# Substitutions in a minibinder against 5-hydroxyisourate hydrolase

The starting design was a 92-residue minibinder that rested its second and third helices against strands and loops of 5-hydroxyisourate hydrolase. Every structure and outcome here reflects a computational prediction of the interface, and none was measured in a laboratory.

Target sequence: MTQGYLTTHVLDTASGQPAGGMAISLYRLEGENRTKLAQVSTNTDGRTDTPILPKGECVPGTYELVFETGAYLDRIGVPAEEPRFLDHIPIRFGISDKEAHYHVPLLLSPFGFSTYRGS

Starting design: SSYFDFEFEPEDEEEALEVLNAIARILEEMGEEMGIDEKLLERLKRIVQFFIEDESYEVLVLVNTILEALEDEPEIREEFKRRARELLEAAQ

Computed backbone of the complex, before any changes:
Amino acid sequence: MTQGYLTTHVLDTASGQPAGGMAISLYRLEGENRTKLAQVSTNTDGRTDTPILPKGECVPGTYELVFETGAYLDRIGVPAEEPRFLDHIPIRFGISDKEAHYHVPLLLSPFGFSTYRGS
Amino acid sequence: SSYFDFEFEPEDEEEALEVLNAIARILEEMGEEMGIDEKLLERLKRIVQFFIEDESYEVLVLVNTILEALEDEPEIREEFKRRARELLEAAQ
């Protein structure tokens, strides 16, 4: 039996380096309720040390990852405008298969970002 | 324009990886041929490596990410765009 899990990976495209030390929060959304399930920080490889949703914890539903990009940029010395253009980046997505691996990376640029469903 | 308007979808994981590696070779060759700044070239190669390490099939996302990284280098950007298009046309 295959158990699903959720992972992420963050790249700082301005440097080409993984974005280490970035705080990420995970929420589950049910109607108007938004329940915080986890808070982690990326390691030096821009990944989390364990899956954000461990194997067996992928309940079908609507989820949201929130990347604390402003705090990361502050830490590495990128000058801030007020307010920062990308202070937090929310990514809302669905999990429909409790046995699948979901990989939701973030490619962070100074005035943009990309995500996709990875593998 | 910095955006790449070509349609491409690899058949499988093996083709995706071959294309990602070919993009890395294009950057290496351009570095030698055009005298690209070492820090810029390393940045671009790390972007490609990120996709390789994530086993990403999103080749067009990679190409557009590289073009965005080259916004301030229009000659390099246009040459990369030309070579990337030629690569993807040959793969399809």

On the binder's second helix, R43 hydrogen-bonded to the backbone of target T13 and A14, while R46 lay against target G16 and Q17. Binder I47, F50 and F51 covered a largely hydrophobic surface around target L11 and L107, and binder D54 engaged target H9, H103 and R47. On the third helix, V61 met target Y116 and T65 met target T13. Each mutant was made from the running best, initially this design, and compared with it.

## D to A at position 54, S to A at position 56

The double alanine mutant was predicted to be severely damaging, and it could not be placed reliably on the target. Binder S56 had only grazed target Y116, so the likelier cause was losing the D54 carboxylate, which had bonded to two target histidines and an arginine.

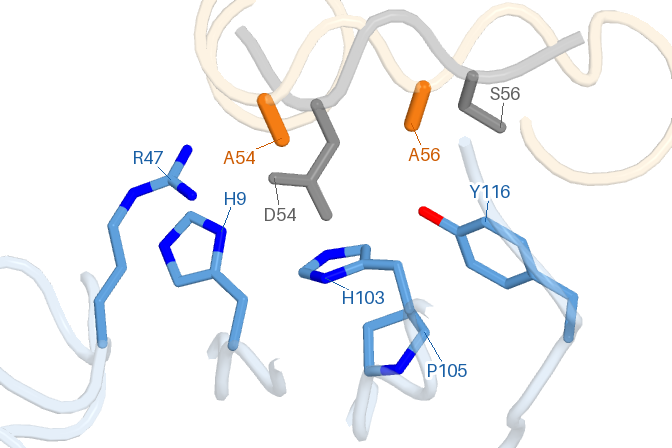
D to A at position 54 and S to A at position 56, with old side chains gray, new ones orange and target residues, including H9, R47 and H103, blue. Dashes in these pictures mark polar contacts in a single prediction; the text follows the consensus of the predictions, so the two can differ.

## R to G at position 46, V to L at position 61

Introducing G46 and L61 was computed to be highly favorable, and this mutant became the running best. Glycine gave up most of the packing against target G16 and Q17, while leucine reached target L107 as well as Y116. Binder E53 and S56 gained hydrogen bonds to target R47 and Y116, respectively, although D54 lost its salt bridge. Better hydrophobic coverage, less bulk at position 46, or both may have helped.

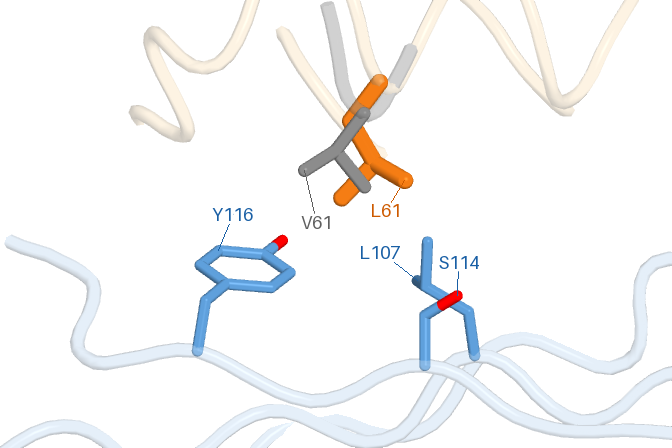
V to L at position 61, with target L107, S114 and Y116.

## E to K at position 13, A to G at position 22

K13 and G22 were predicted to be tolerated, but brought no gain and were not kept. Both positions lay in the binder's first helix, without lasting target contact before or after.

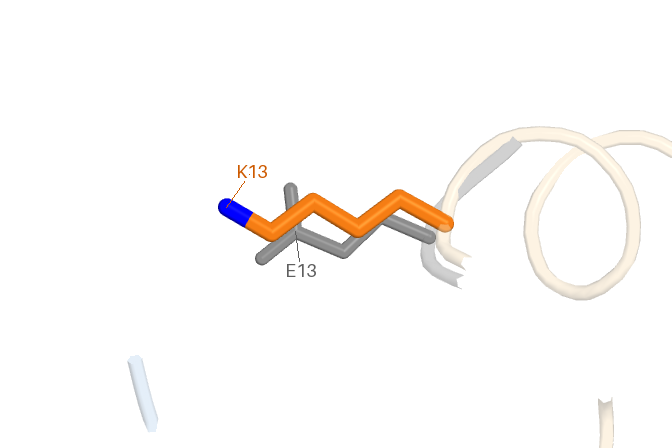
E to K at position 13, with no target residue near enough to draw.

## D to S at position 54, E to S at position 55

The two serines were computed to be unfavorable. Binder S54 still hydrogen-bonded to target H9 and H103 but no longer packed against H103, and position 55 remained peripheral. Removing negative charge near target R47 may also have mattered.

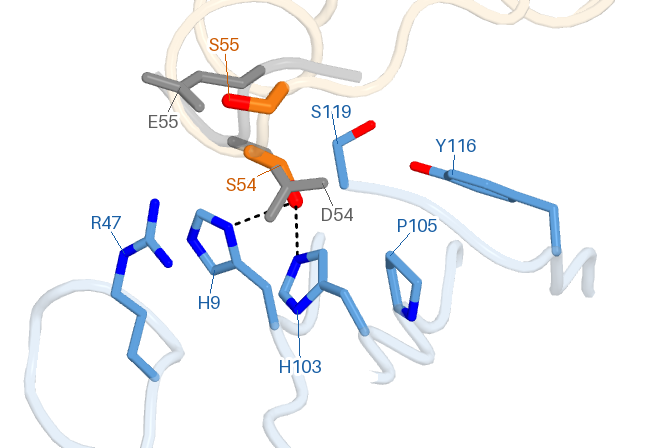
D to S at position 54 and E to S at position 55, with target H9, R47, H103 and S119.

## F to M at position 50, E to P at position 68

M50 with P68 was predicted to be strongly damaging. Methionine kept most of the ring's partners, exchanging target V10 for P105. Position 68 had hardly met the target, but proline could have disturbed the third helix, so either substitution might have been responsible.

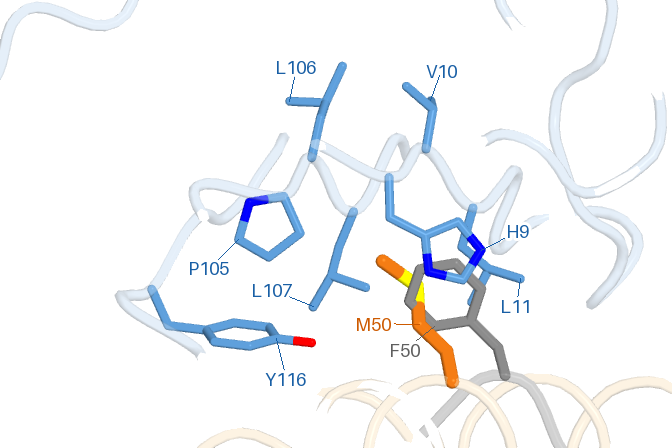
F to M at position 50, with target H9, V10, L11, P105 and L107.

## F to I at position 51, E to M at position 55

The I51 and M55 pair was computed to be highly unfavorable. Isoleucine only brushed target L107, where phenylalanine had packed, and binder E53 and S56 lost their hydrogen bonds. New contacts, including those between binder M55 and target S119, apparently did not compensate.

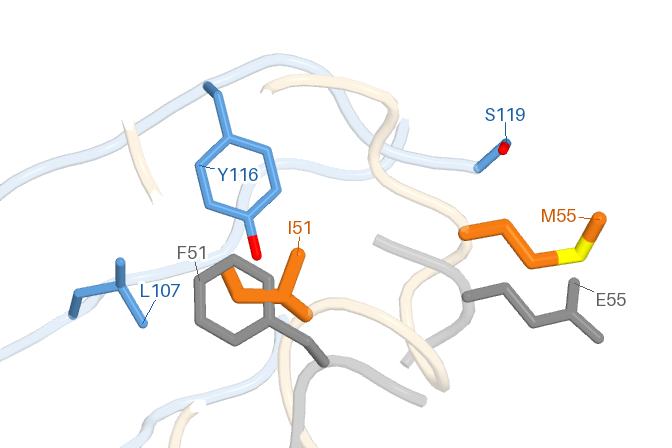
F to I at position 51 and E to M at position 55, with target L107, Y116 and S119.

## E to D at position 55, L to Q at position 61

D55 and Q61 were computed to be neutral, leaving the running best unchanged. Binder D55 formed a salt bridge with target R47. Glutamine preserved the packing against target L107 and Y116, suggesting that a polar side chain of sufficient reach could serve here.

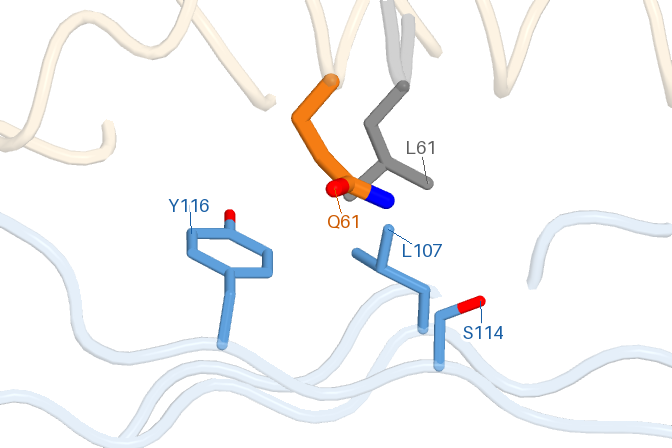
L to Q at position 61, with target L107, S114 and Y116.

## G to R at position 46, Y to L at position 57

Restoring R46 alongside L57 was predicted to be severely damaging. The arginine again lay against target G16 and Q17 and even hydrogen-bonded to Q17, while binder S56 lost its bond to target Y116. Loop position 57 had no stable target contact in either form. The contacts did not readily explain so large a setback.

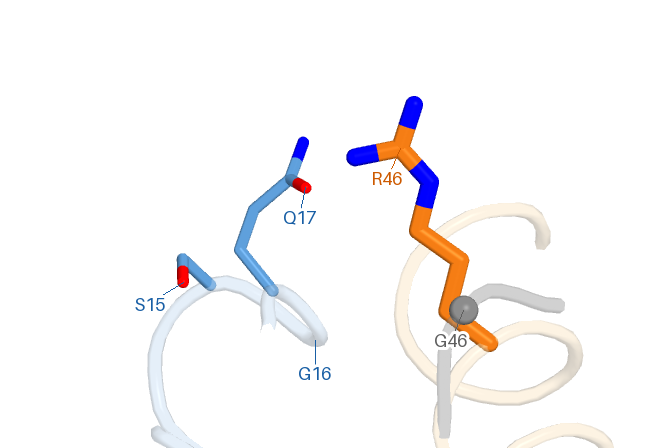
G to R at position 46, with target S15, G16 and Q17.

## I to S at position 47, E to T at position 58

S47 with T58 was computed to be strongly unfavorable. Threonine maintained the loop's contact with target Y116, but serine scarcely reached target L11, which isoleucine had covered. That lost hydrophobic packing was the more plausible cause.

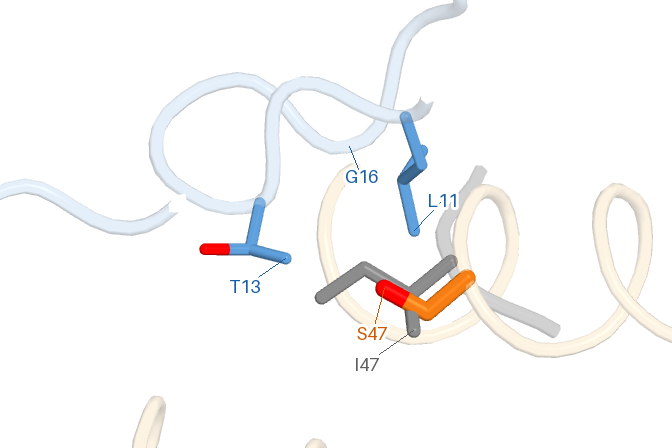
I to S at position 47, with target L11, T13 and G16.

## E to D at position 53, D to E at position 54

Exchanging the acids to give D53 and E54 was predicted to be advantageous, and the mutant became the running best. The longer E54 held both target histidines while adding a salt bridge to target R47, to which position 53 lost its backbone hydrogen bond. Binder L61 also reached target S114. The exchange may have suited this polar cluster better, though neither substitution was tested alone.

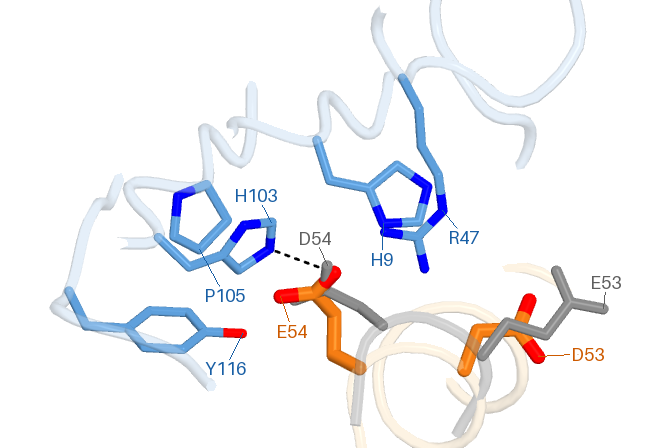
E to D at position 53 and D to E at position 54, with target H9, R47 and H103.

## G to Y at position 46, F to L at position 50

Y46 with L50 was predicted to be highly damaging. No dependable binding arrangement emerged, so new contacts could not be read. Crowding near target G16 and loss of the ring over target H9, V10, L11 and L107 were both possible causes.

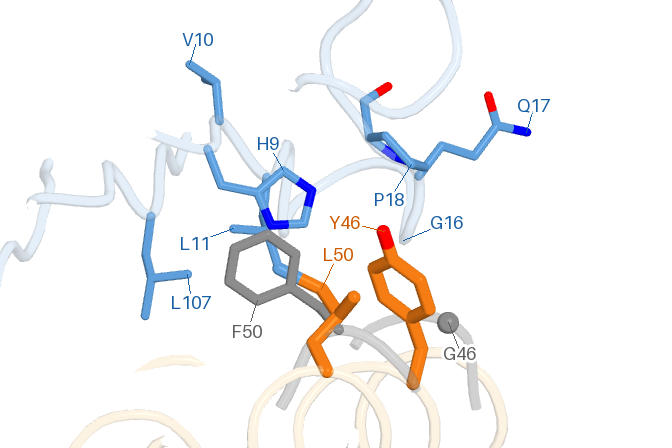
G to Y at position 46 and F to L at position 50, with target H9, L11, G16 and L107.

## F to L at position 50, S to E at position 56

Pairing L50 with E56 was computed to be very unfavorable. The binder sat differently: L50 moved toward target G16 and Q17, while position 56 left target Y116 to bond with H9 and H103. A weaker anchor, or a second acid competing for the histidines, might have driven the rearrangement.

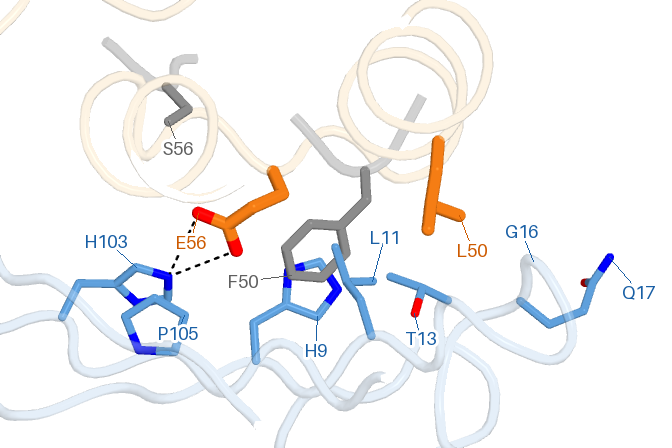
F to L at position 50 and S to E at position 56, with target H9, L11, G16, Q17 and H103.

## R to A at position 43, F to Y at position 50

A43 with Y50 was predicted to be strongly damaging. Alanine lost the arginine's hydrogen bonds to the backbone of target T13 and A14. Tyrosine retained most of the ring's packing and bonded to the backbone of target H9, which made the missing arginine the likelier cause.

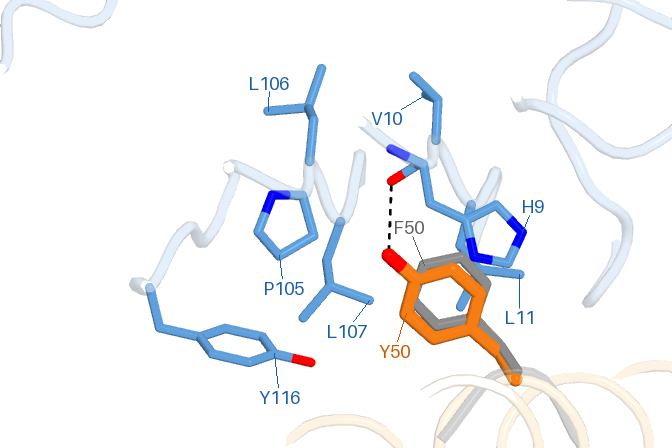
F to Y at position 50, with target H9, V10, L11 and L107.

## F to M at position 50, L to W at position 61

M50 and W61 together were computed to be highly unfavorable. The binder shifted, with M50 leaving target H9 and L107, and W61 trading target L107 and Y116 for F111. Binder I47 also lost target L11. The bulky tryptophan and flexible methionine may each have unsettled the fit.

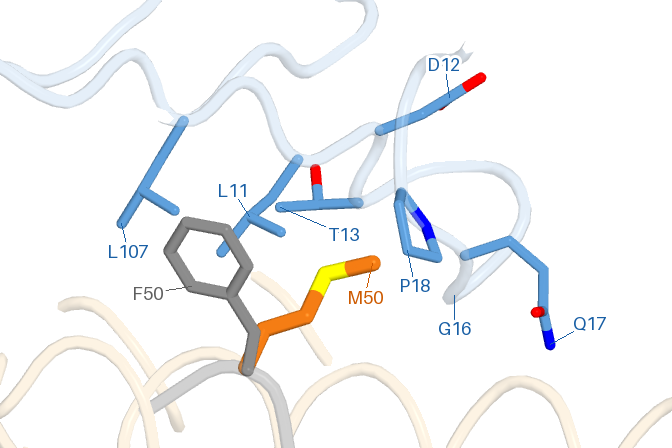
F to M at position 50, with target L11, D12, T13, G16 and Q17.

## F to Y at position 50, T to L at position 65

Y50 with L65 was predicted to be tolerated, though it was not carried forward. Tyrosine again bonded to the backbone of target H9, while leucine only skimmed target T13, where threonine had packed. Unless L65 was compensating, this implicated the loss of binder R43 in the earlier Y50 mutant.

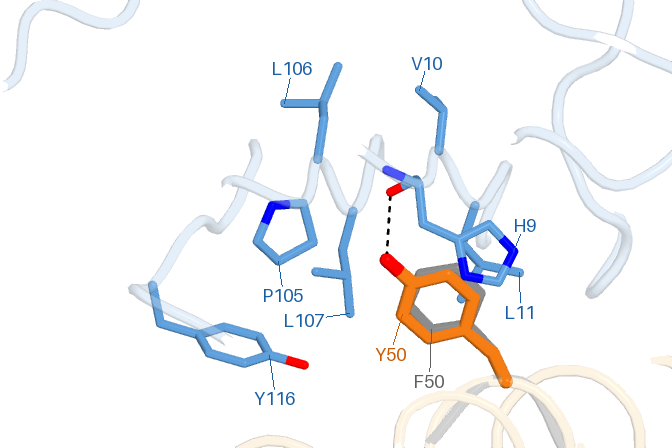
F to Y at position 50, with target H9, L11, P105 and L107.

## R to Y at position 43, G to T at position 46

Y43 with T46 was predicted to be severely damaging, and the binder's placement became uncertain. Tyrosine may have been unable to replace the arginine's bonds to the target backbone, and threonine may have crowded target G16.

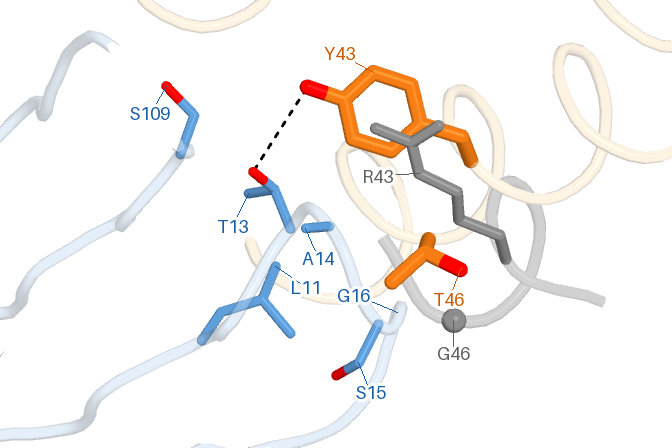
R to Y at position 43 and G to T at position 46, with target T13, A14, S15 and G16.

## D to K at position 37, E to D at position 54

K37 with a return to D54 was computed to be neutral and was not retained. Loop position 37 made no stable target contact, and D54 reproduced the glutamate's interactions, including the salt bridge to target R47. Length at position 54 therefore seemed insufficient to explain the earlier gain from exchanging the acids.

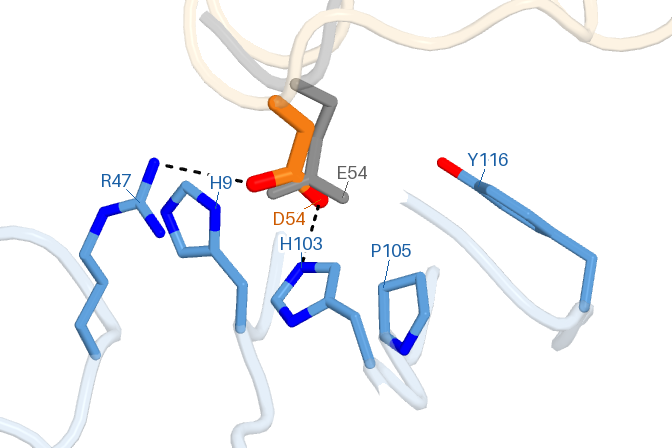
E to D at position 54, with target H9, R47 and H103.

## F to A at position 50, E to Q at position 54

A50 with Q54 was computed to be strongly unfavorable and yielded no trustworthy placement. The mutant lacked both the ring over target L11 and L107 and the charge facing target R47, probably weakening two neighboring anchors at once.

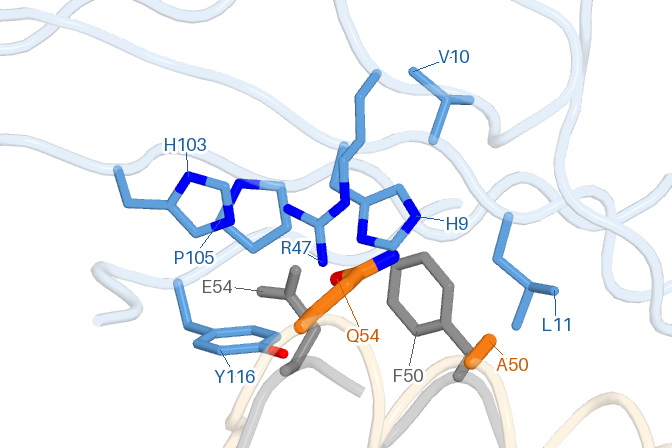
F to A at position 50 and E to Q at position 54, laid onto the earlier design's pose, with target H9, L11, R47 and H103.

## F to Y at position 51, L to H at position 61

Y51 with H61 was predicted to be damaging. Both packed against target L107 and Y116, and histidine added hydrogen bonds to target S114 and the T115 backbone. However, binder E54 lost its salt bridge and T65 left target T13. These losses, or the cost of burying polar groups, may have outweighed the new bonds.

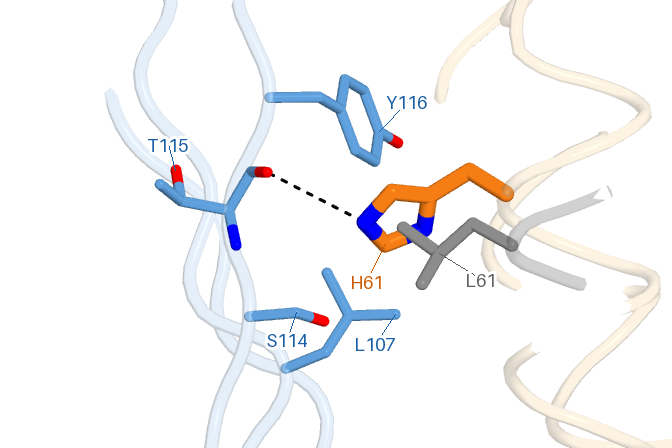
L to H at position 61, with target L107, S114, T115 and Y116.

## The substitutions carried forward

The best design overall combined R to G at position 46, E to D at position 53, D to E at position 54 and V to L at position 61. It was computed to be far more favorable than the start, with a confidently predicted interface.

Final design: SSYFDFEFEPEDEEEALEVLNAIARILEEMGEEMGIDEKLLERLKGIVQFFIDEESYEVLLLVNTILEALEDEPEIREEFKRRARELLEAAQ

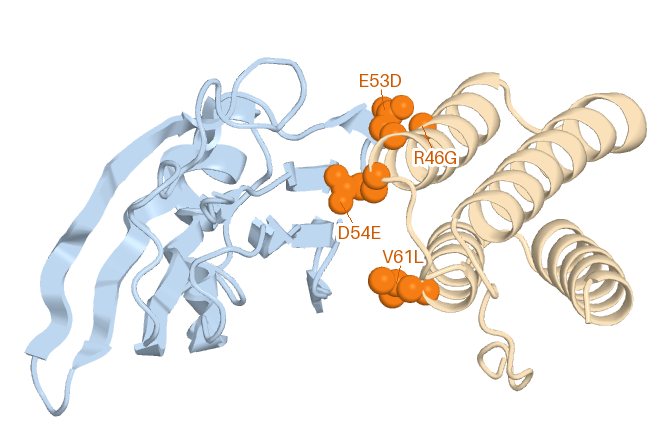
The final complex, with the target pale blue, the binder pale orange and side chains that differ from the start as orange spheres.

Because substitutions came in pairs, preferences at single positions remained inferences. The predictions favored a hydrophobic center over target L11 and L107, made of binder I47, an aromatic ring at position 50 (phenylalanine or tyrosine) and F51. Beside it, they favored a medium-sized side chain at position 61 spanning target L107 and Y116, with leucine retained and glutamine tolerated.

Two polar anchors flanked this center: binder R43 against the backbone of target T13 and A14, and an acid of either length at position 54 facing target H9, H103 and R47. The predictions disfavored mutants that removed either anchor, lost the ring at position 50, shrank I47, enlarged G46, or put tryptophan or proline into the third helix. Extra hydrogen bonds alone did not ensure better predicted binding.